The binder covers a largely helical patch on a tetratricopeptide repeat protein from the TACK group of archaea, where a nonpolar centre is bordered by charged and polar side chains.

The target sequence, which may be one domain of the protein, is: MSLPEIVSLINRGEYGTAINIMEKIVKDKSKPVKERLDYCVWIAECYKKMNDLKSGGDWYLEAVKIVLSQDIDLRLKAKQALPYCEKALENYREGGDALDVMEAVKLKQRLQELSK

The starting design, a minibinder of 94 residues, is: NLEELYEEVEALQLKLIRLREEEADSEVIMKAFLKLLKKTLAWVKKIKEAAKKGELSGGSSSSKKLRYLAKRIVKFLPSMAEYLEEQAERKKRQ

Modelled complex:
Amino acid sequence: MSLPEIVSLINRGEYGTAINIMEKIVKDKSKPVKERLDYCVWIAECYKKMNDLKSGGDWYLEAVKIVLSQDIDLRLKAKQALPYCEKALENYREGGDALDVMEAVKLKQRLQELSK
Amino acid sequence: NLEELYEEVEALQLKLIRLREEEADSEVIMKAFLKLLKKTLAWVKKIKEAAKKGELSGGSSSSKKLRYLAKRIVKFLPSMAEYLEEQAERKKRQ
Repeated sequence: MSLPEIVSLINRGEYGTAINIMEKIVKDKSKPVKERLDYCVWIAECYKKMNDLKSGGDWYLEAVKIVLSQDIDLRLKAKQALPYCEKALENYREGGDALDVMEAVKLKQRLQELSK
Repeated sequence: NLEELYEEVEALQLKLIRLREEEADSEVIMKAFLKLLKKTLAWVKKIKEAAKKGELSGGSSSSKKLRYLAKRIVKFLPSMAEYLEEQAERKKRQ
């Protein structure tokens, strides 16, 4: 499925179908990291449109995992991961439970320490 | 009552998250944590009492929801305890 077809699905409000397609792309490790991260964000934003902020948070955490999986300097990837972690926390505050929020706060504090 | 106890547990969980984010004194966090433990225990005891009396027979979704909520709180507690242990360890090194 091409990018224009994914955009068409999203514009028609067919978020579940678009998410399923994009998820396959995110899991394809042969794709560039930047592309996989961008699709994580798109998936999370689709879930937001569906009023499923818990799932949105989960997909921002998936972006954190992808960033941290890179074979680069630890301080640098911690800095790169922080914005995604902050988005996960924002989503969990709206649609997650206390455990979701606590774990995101814990991760954020850890990433802040590592980014020094 | 059962709903009131759960609401108090939830409020204490949210308070602990805020205290952690603000990096409050460990004594303040510990005090709130002990309150959470006490309320959680009271809530669990009320669930057990209601189960023995068959008062949890309202729809299977209500019983499943209580089990789910209990599991989430049980996972919250060690995460907070770990934070307090880390604070104490940091203080020893200063």

However plausible they seem, the structures and binding effects described here are computed, and none has been measured.

From the binder's first helix, Gln13, Ile17 and Arg20 lie along a stretch of the target running from Ala98 to Gln109, while Glu21 pairs with target Arg93. From its third helix, Lys75, Phe76 and Met80 meet the nonpolar centre, and Arg72, Ser79 and Glu82 engage the charged border. Each candidate is made from the best design so far, called the current lead, and is compared with it. All swaps are in the binder.

The first candidate carries R90K and leaves predicted binding essentially unchanged. Arg90, on the binder's third helix, only grazes target Glu113, whereas the lysine forms a salt bridge with it. An ion pair at the rim may gain little over contact with water, and the starting design remains the current lead.

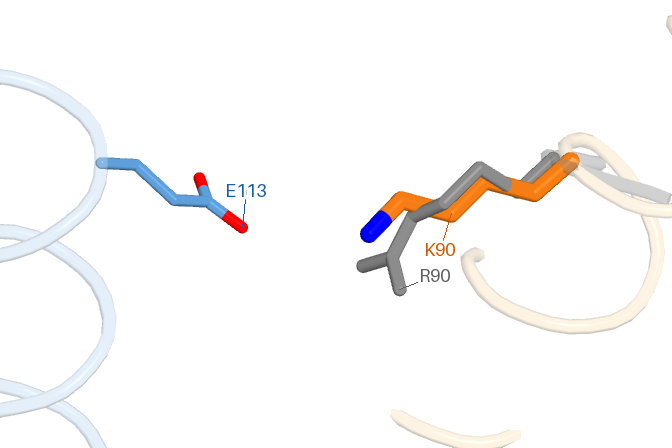
R90K beside target Glu113, with the old side chain in gray, the new one in orange and target residues in blue. Throughout, dashed lines are the polar contacts of just the one model drawn; some don't hold up in repeat predictions, and the text doesn't count them.

With Q13M, predicted binding is sharply reduced. Gln13 of the binder's first helix rests against target Ala98, and the methionine variant cannot be placed reliably on the target. The polar amide may suit this position better than a wholly nonpolar chain, but the contact alone does not explain so large a loss. The glutamine stays.

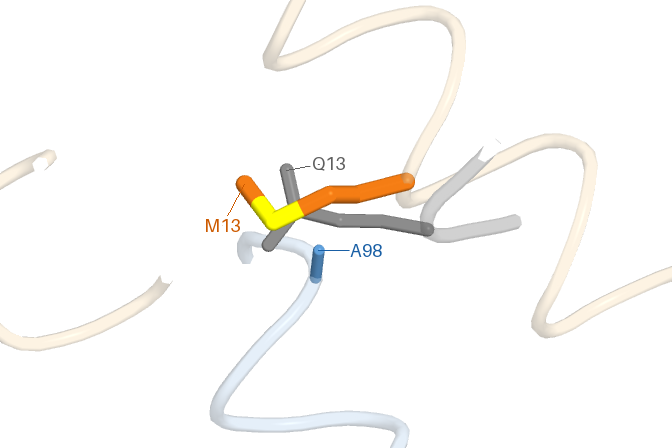
Q13M shown with target Ala98.

A candidate combining E21W and E82Q scores far below the current lead and is dropped. Binder Glu21 ordinarily forms a salt bridge with target Arg93 and leans on target Val105, while binder Glu82 pairs with target Lys106. Both negative charges disappear and no dependable complex is modelled, so this comparison cannot divide the loss between the swaps.

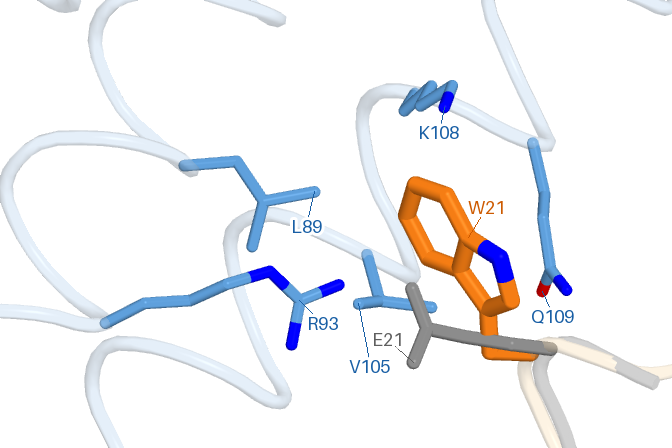
E21W overlaid on the earlier pose, near target Arg93, Val105 and Gln109.

The F76M candidate is expected to be a much weaker binder. Phe76, on the binder's third helix, lies against target Ala98, Leu99 and Met102, and with methionine there the binder's position becomes uncertain. Both side chains are hydrophobic, but a thin, flexible chain probably cannot fill the space of a broad, rigid ring. The phenylalanine is retained.

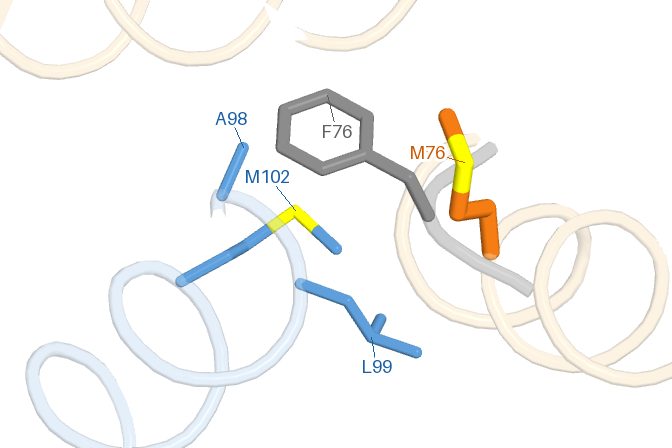
F76M among target Ala98, Leu99 and Met102.

R90H is predicted to be harmless, though it offers no advantage and is not kept. Like the arginine, the histidine hardly reaches target Glu113. Elsewhere, binder Tyr83 gains packing and a hydrogen bond with target Gln109, without a discernible benefit. Since arginine, lysine and histidine fare alike, this position seems to contribute little.

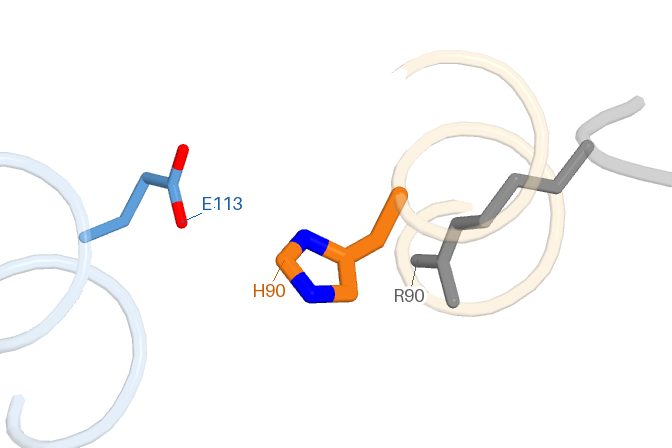
R90H near target Glu113, with the old binder superimposed on the new pose.

Made alone, E21W greatly reduces predicted binding and is discarded. Tryptophan cannot replace the glutamate's salt bridge with target Arg93, its bulk may be hard to accommodate beside target Val105, and no trustworthy pose emerges. This swap is enough to account for the earlier loss with E82Q, whose own effect remains unknown.

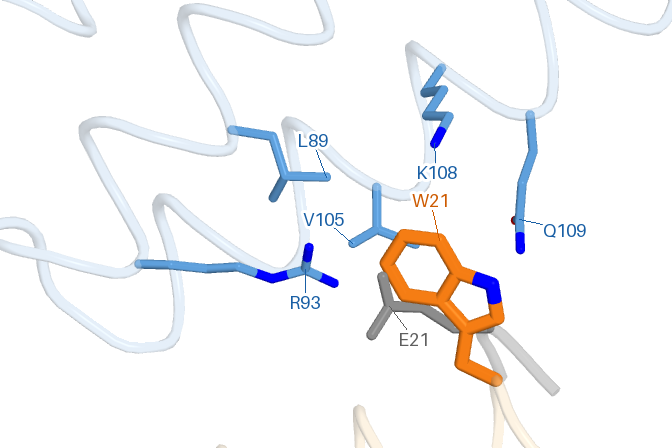
E21W with target Leu89, Arg93, Val105, Lys108 and Gln109.

Pairing E21K with R72H gives a candidate predicted to bind far more weakly. The lysine puts a positive charge where binder Glu21 paired with target Arg93. The shorter, mostly neutral histidine replaces binder Arg72, which forms salt bridges with target Asp97 and Asp100 and lies against target Leu99. Either change could explain the lack of a well-defined complex, and neither is carried forward.

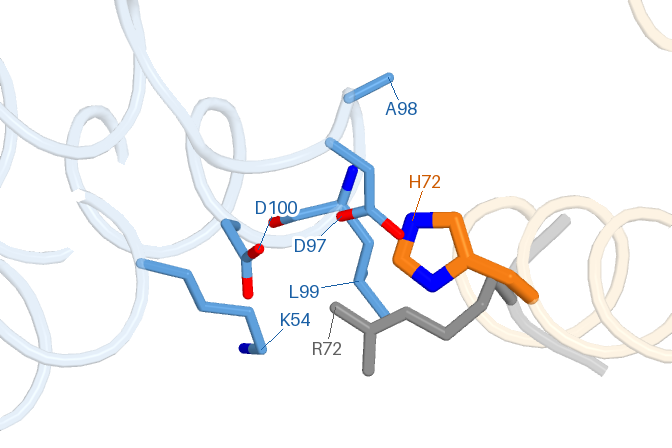
R72H overlaid on the earlier pose, beside target Lys54, Asp97, Leu99 and Asp100.

The candidate with S79W and E82R scores below the current lead. Binder Ser79 hydrogen-bonds to target Glu103, whereas the tryptophan lies against target Met102, Val105 and Lys106. The arginine loses the salt bridge from binder Glu82 to target Lys106 and finds no lasting partner. The binder also shifts, bringing its Glu10 to target Ala98 and its Lys71 to target Leu99, while its Lys75 leaves that leucine and its Arg72 loses both aspartates. The new packing apparently fails to repay the lost ion pairs, although neither swap can be singled out, and both are set aside.

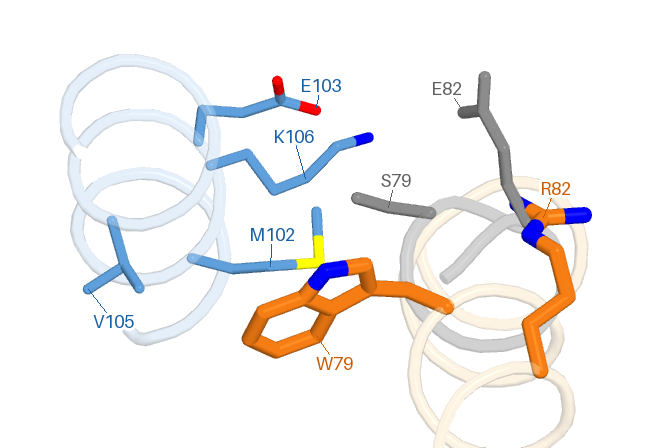
S79W and E82R with target Met102, Glu103, Val105 and Lys106.

R72V is predicted to be very harmful. Binder Arg72 sits close to the like charge of target Lys54, so removing it could relieve some repulsion. Valine, however, cannot pair with target Asp97 or Asp100, and its branched side chain is less favourable in a helix. The variant has no reliable pose, which suggests that the salt bridges outweigh the repulsion, and the arginine stays.

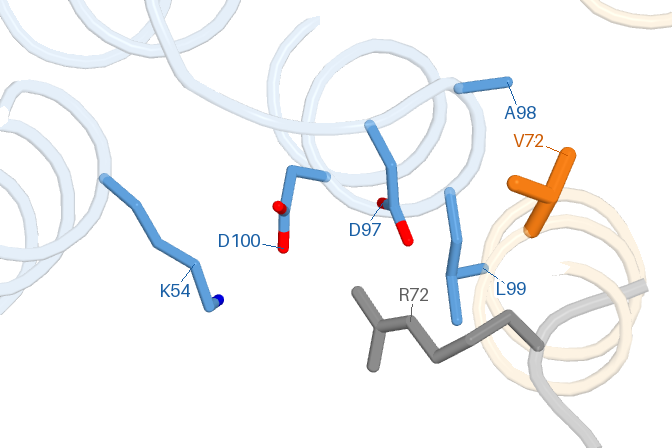
R72V superimposed on the earlier pose, near target Lys54, Asp97, Leu99 and Asp100.

Predicted binding is reduced by I17L, which is not adopted. On the binder's first helix, leucine touches the same target residues as isoleucine, namely Ala98, Val101 and Met102, but binder Glu21, one turn away, no longer rests on target Val105. The two side chains differ only in where they branch, so the fit here probably depends on shape as well as hydrophobicity.

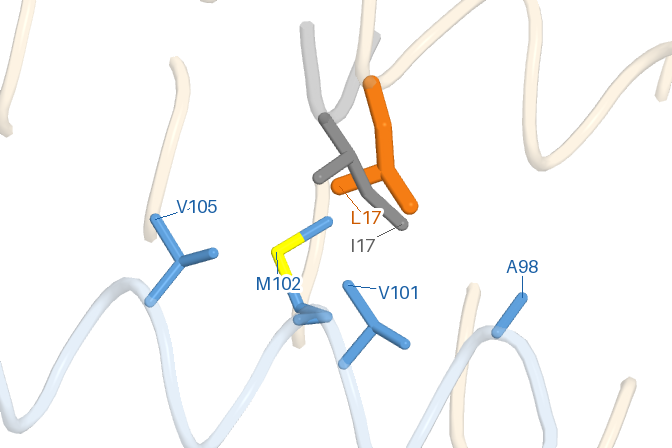
I17L alongside target Ala98, Val101, Met102 and Val105.

With F33Y and Y83W together, predicted binding is improved. Position 33, on the binder's second helix, has no persistent contact with the target before or after. On the third helix, Tyr83 only brushes target Gln109, while the tryptophan spreads across target Met102, Val105, Lys106 and Gln109 and hydrogen-bonds to that glutamine. An indole offers a wide nonpolar face and a hydrogen-bond donor, which suit this boundary between nonpolar and polar surface. The contacts point to Y83W, but no variant separates the two swaps. Both enter the current lead.

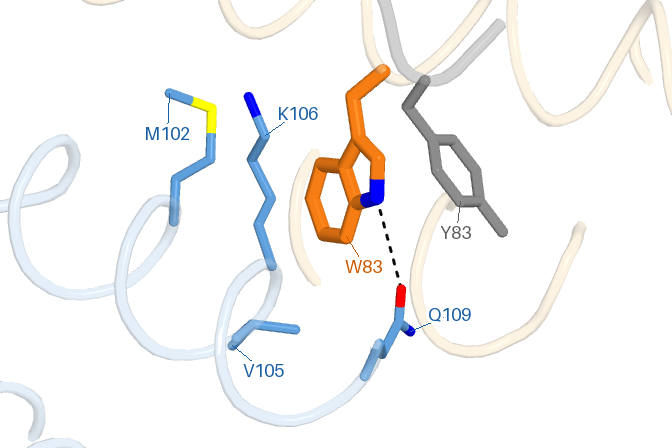
Y83W against target Met102, Val105, Lys106 and Gln109.

Adding I17F and M80L yields what is expected to be a far weaker binder. Binder Ile17 fits against target Ala98, Val101 and Met102, and binder Met80 meets the same methionine from the third helix. After the swaps, no convincing arrangement is found. A phenyl ring may crowd the site, or leucine may lack the reach of methionine, but the effects cannot be separated and the pair is rejected.

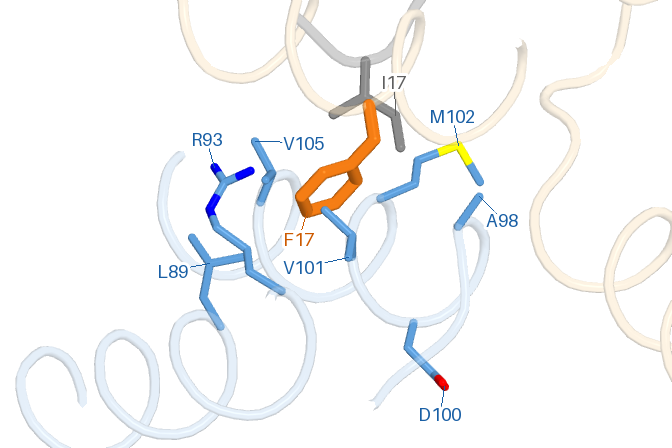
I17F overlaid on the earlier pose, among target Ala98, Val101, Met102 and Val105.

The combination of L14I and R72Q scores far below the current lead, which stands. In that lead, binder Leu14 touches target Ala98 and binder Arg72 still bridges target Asp97 and Asp100. The candidate alters the branching of one side chain and removes the charge of the other, and its placement is too uncertain to show which contacts survive.

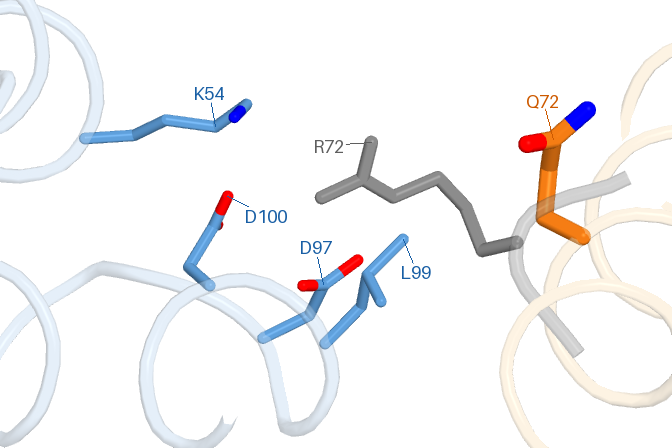
R72Q superimposed on the earlier pose, with target Lys54, Asp97, Leu99 and Asp100.

The R20I candidate is predicted to bind more tightly. Binder Arg20 made several contacts in the starting design, but in the lead containing Trp83 it only skims target Gln109, and the isoleucine has no stable target contact at all. The gains appear elsewhere: binder Glu10 hydrogen-bonds to the backbone of target Ala98, binder Leu14 reaches target Val101, and binder Gln87 hydrogen-bonds to target Gln109. The benefit thus seems indirect, perhaps because removing a long, charged and little-used side chain lets both helices settle more closely. This candidate becomes the current lead.

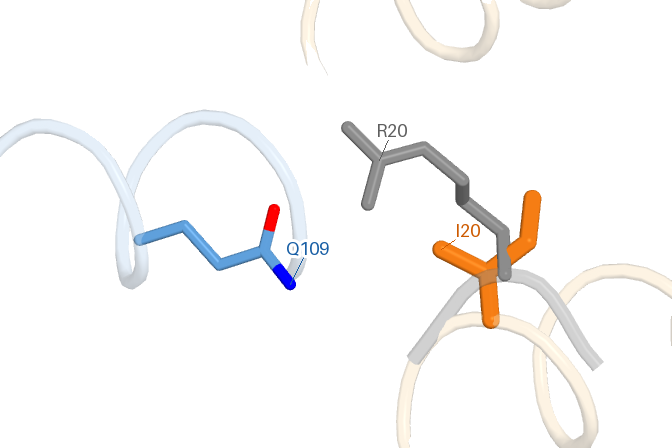
R20I shown with target Gln109.

When R72Q is joined by W83K, predicted binding is greatly reduced. The glutamine lacks the charge that paired with target Asp97 and Asp100. The lysine replaces the ring that covered target Met102 and Val105, and it would bring a positive charge near target Lys106. The complex cannot be modelled with confidence, either swap might be responsible, and neither is kept.

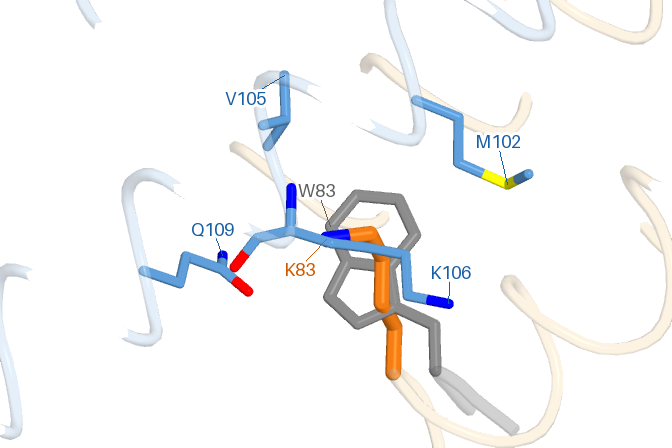
W83K overlaid on the earlier pose, near target Met102, Val105, Lys106 and Gln109.

A candidate bearing I47V and K92A scores about level with the current lead and does not replace it. These positions, on the binder's second and third helices, make no lasting contact with the target in either form. Binder Arg18 comes near the like charge of target Arg93, and binder Glu10 loses its hydrogen bond to target Ala98, with little apparent cost.

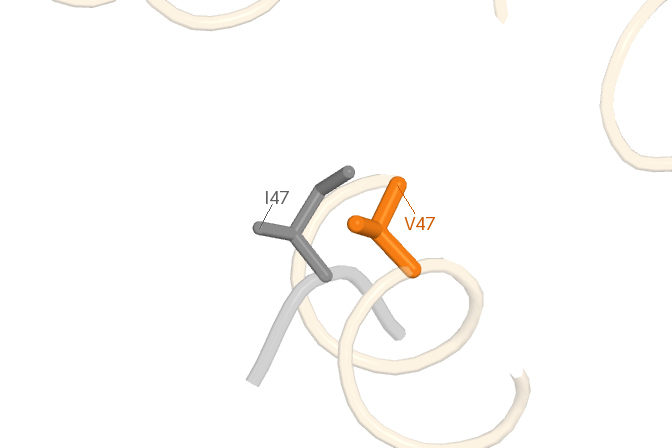
I47V, with no target residue near enough to be drawn.

On its own, R72Q is predicted to be severely harmful and is rejected. Glutamine can donate hydrogen bonds but cannot form the arginine's salt bridges with target Asp97 and Asp100, and again no credible pose results. This swap suffices to explain both earlier pairs containing it, leaving the effects of L14I and W83K unresolved. Taken with the valine and histidine variants, it suggests that the site needs a long, positively charged side chain.

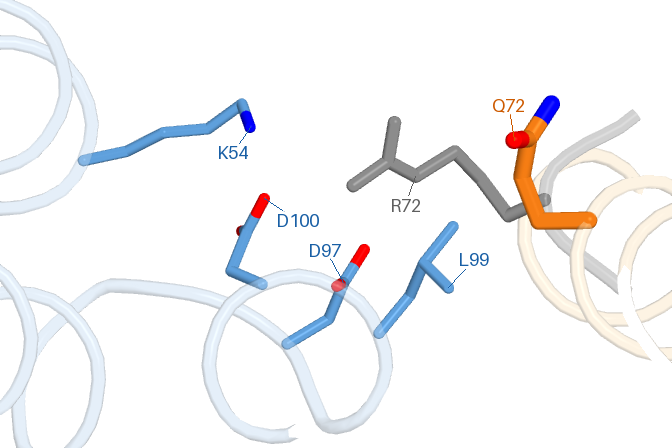
R72Q beside target Lys54, Asp97, Leu99 and Asp100.

With E10H and K39E, the design is predicted to bind much more weakly, and the current lead is retained. The histidine loses the hydrogen bond from binder Glu10 to the backbone of target Ala98, and binder Leu14 parts from target Val101. Binder position 39 has no regular target contact as lysine or glutamate. These contacts do not fully explain the drop, since the same hydrogen bond vanishes at little cost with I47V and K92A. The charge reversal might disturb the binder itself, but neither swap is isolated.

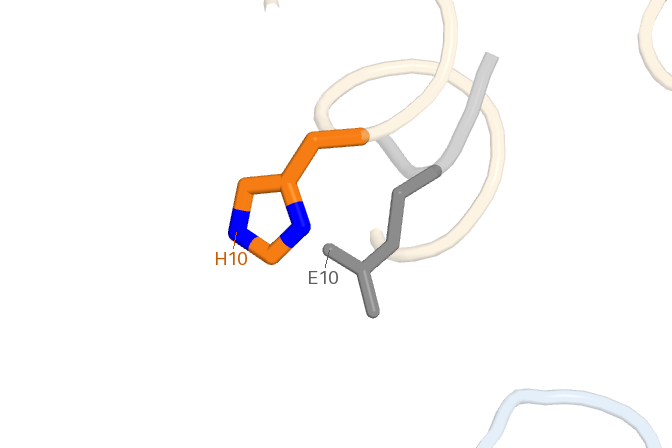
E10H with the old binder superimposed on the new pose and no target residue close enough to be drawn.

E23G leaves predicted binding about unchanged and is not carried forward. The position lies in a binder loop, where neither glutamate nor glycine engages the target. Binder Gln87 loses its hydrogen bond to target Gln109, which suggests that this bond is a minor contributor.

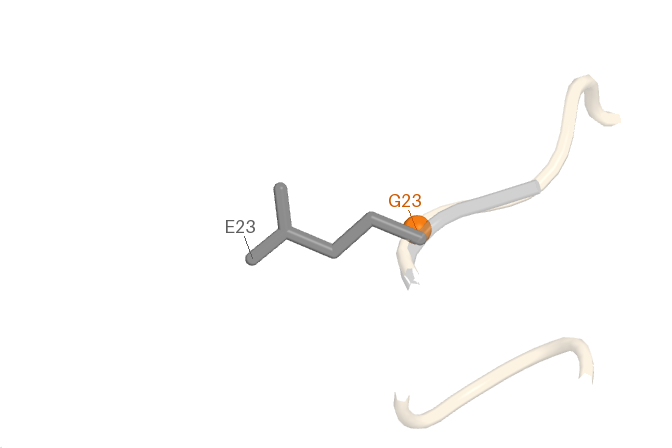
E23G, with no target residue within drawing range.

The best design overall carries F33Y, Y83W and R20I, and it is predicted to bind far more tightly than the starting design, with a confidently modelled interface. Its sequence is: NLEELYEEVEALQLKLIRLIEEEADSEVIMKAYLKLLKKTLAWVKKIKEAAKKGELSGGSSSSKKLRYLAKRIVKFLPSMAEWLEEQAERKKRQ

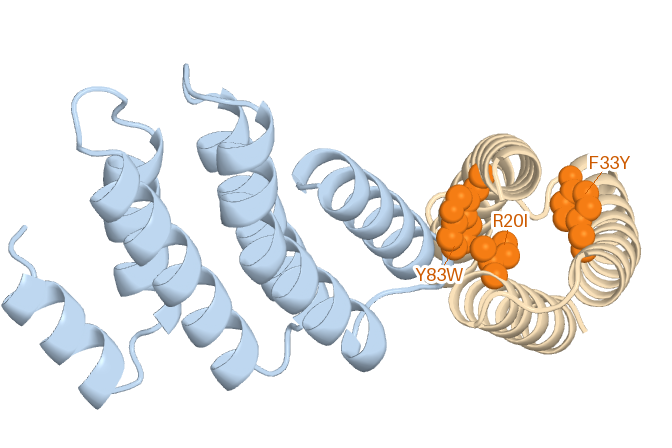
The whole final complex, with the target in pale blue, the binder in pale orange and the side chains changed by R20I, F33Y and Y83W as orange spheres.

The predictions favour a binder that covers target Ala98, Leu99, Val101, Met102 and Val105 with closely fitted side chains. On the binder, that means isoleucine at position 17, phenylalanine at 76 and glutamine at 13, with Leu14 and Met80 alongside. Tryptophan at 83, introduced together with Tyr33, extends the cover to target Gln109, and with it in place isoleucine is preferred to arginine at 20.

Around this centre, the predictions favour complementary charges, above all binder Arg72 facing target Asp97 and Asp100, and binder Glu21 facing target Arg93. Binder Ser79 and Glu82 add polar contacts with target Glu103 and Lys106, though their separate worth is untested. Binder positions 23, 47, 90 and 92 tolerate the swaps tried, whereas changing 10 and 39 together is costly. The changes to avoid are shortening or neutralising binder Arg72, replacing the acid at 21, and reshaping the central side chains, even with substitutes as similar as leucine for isoleucine.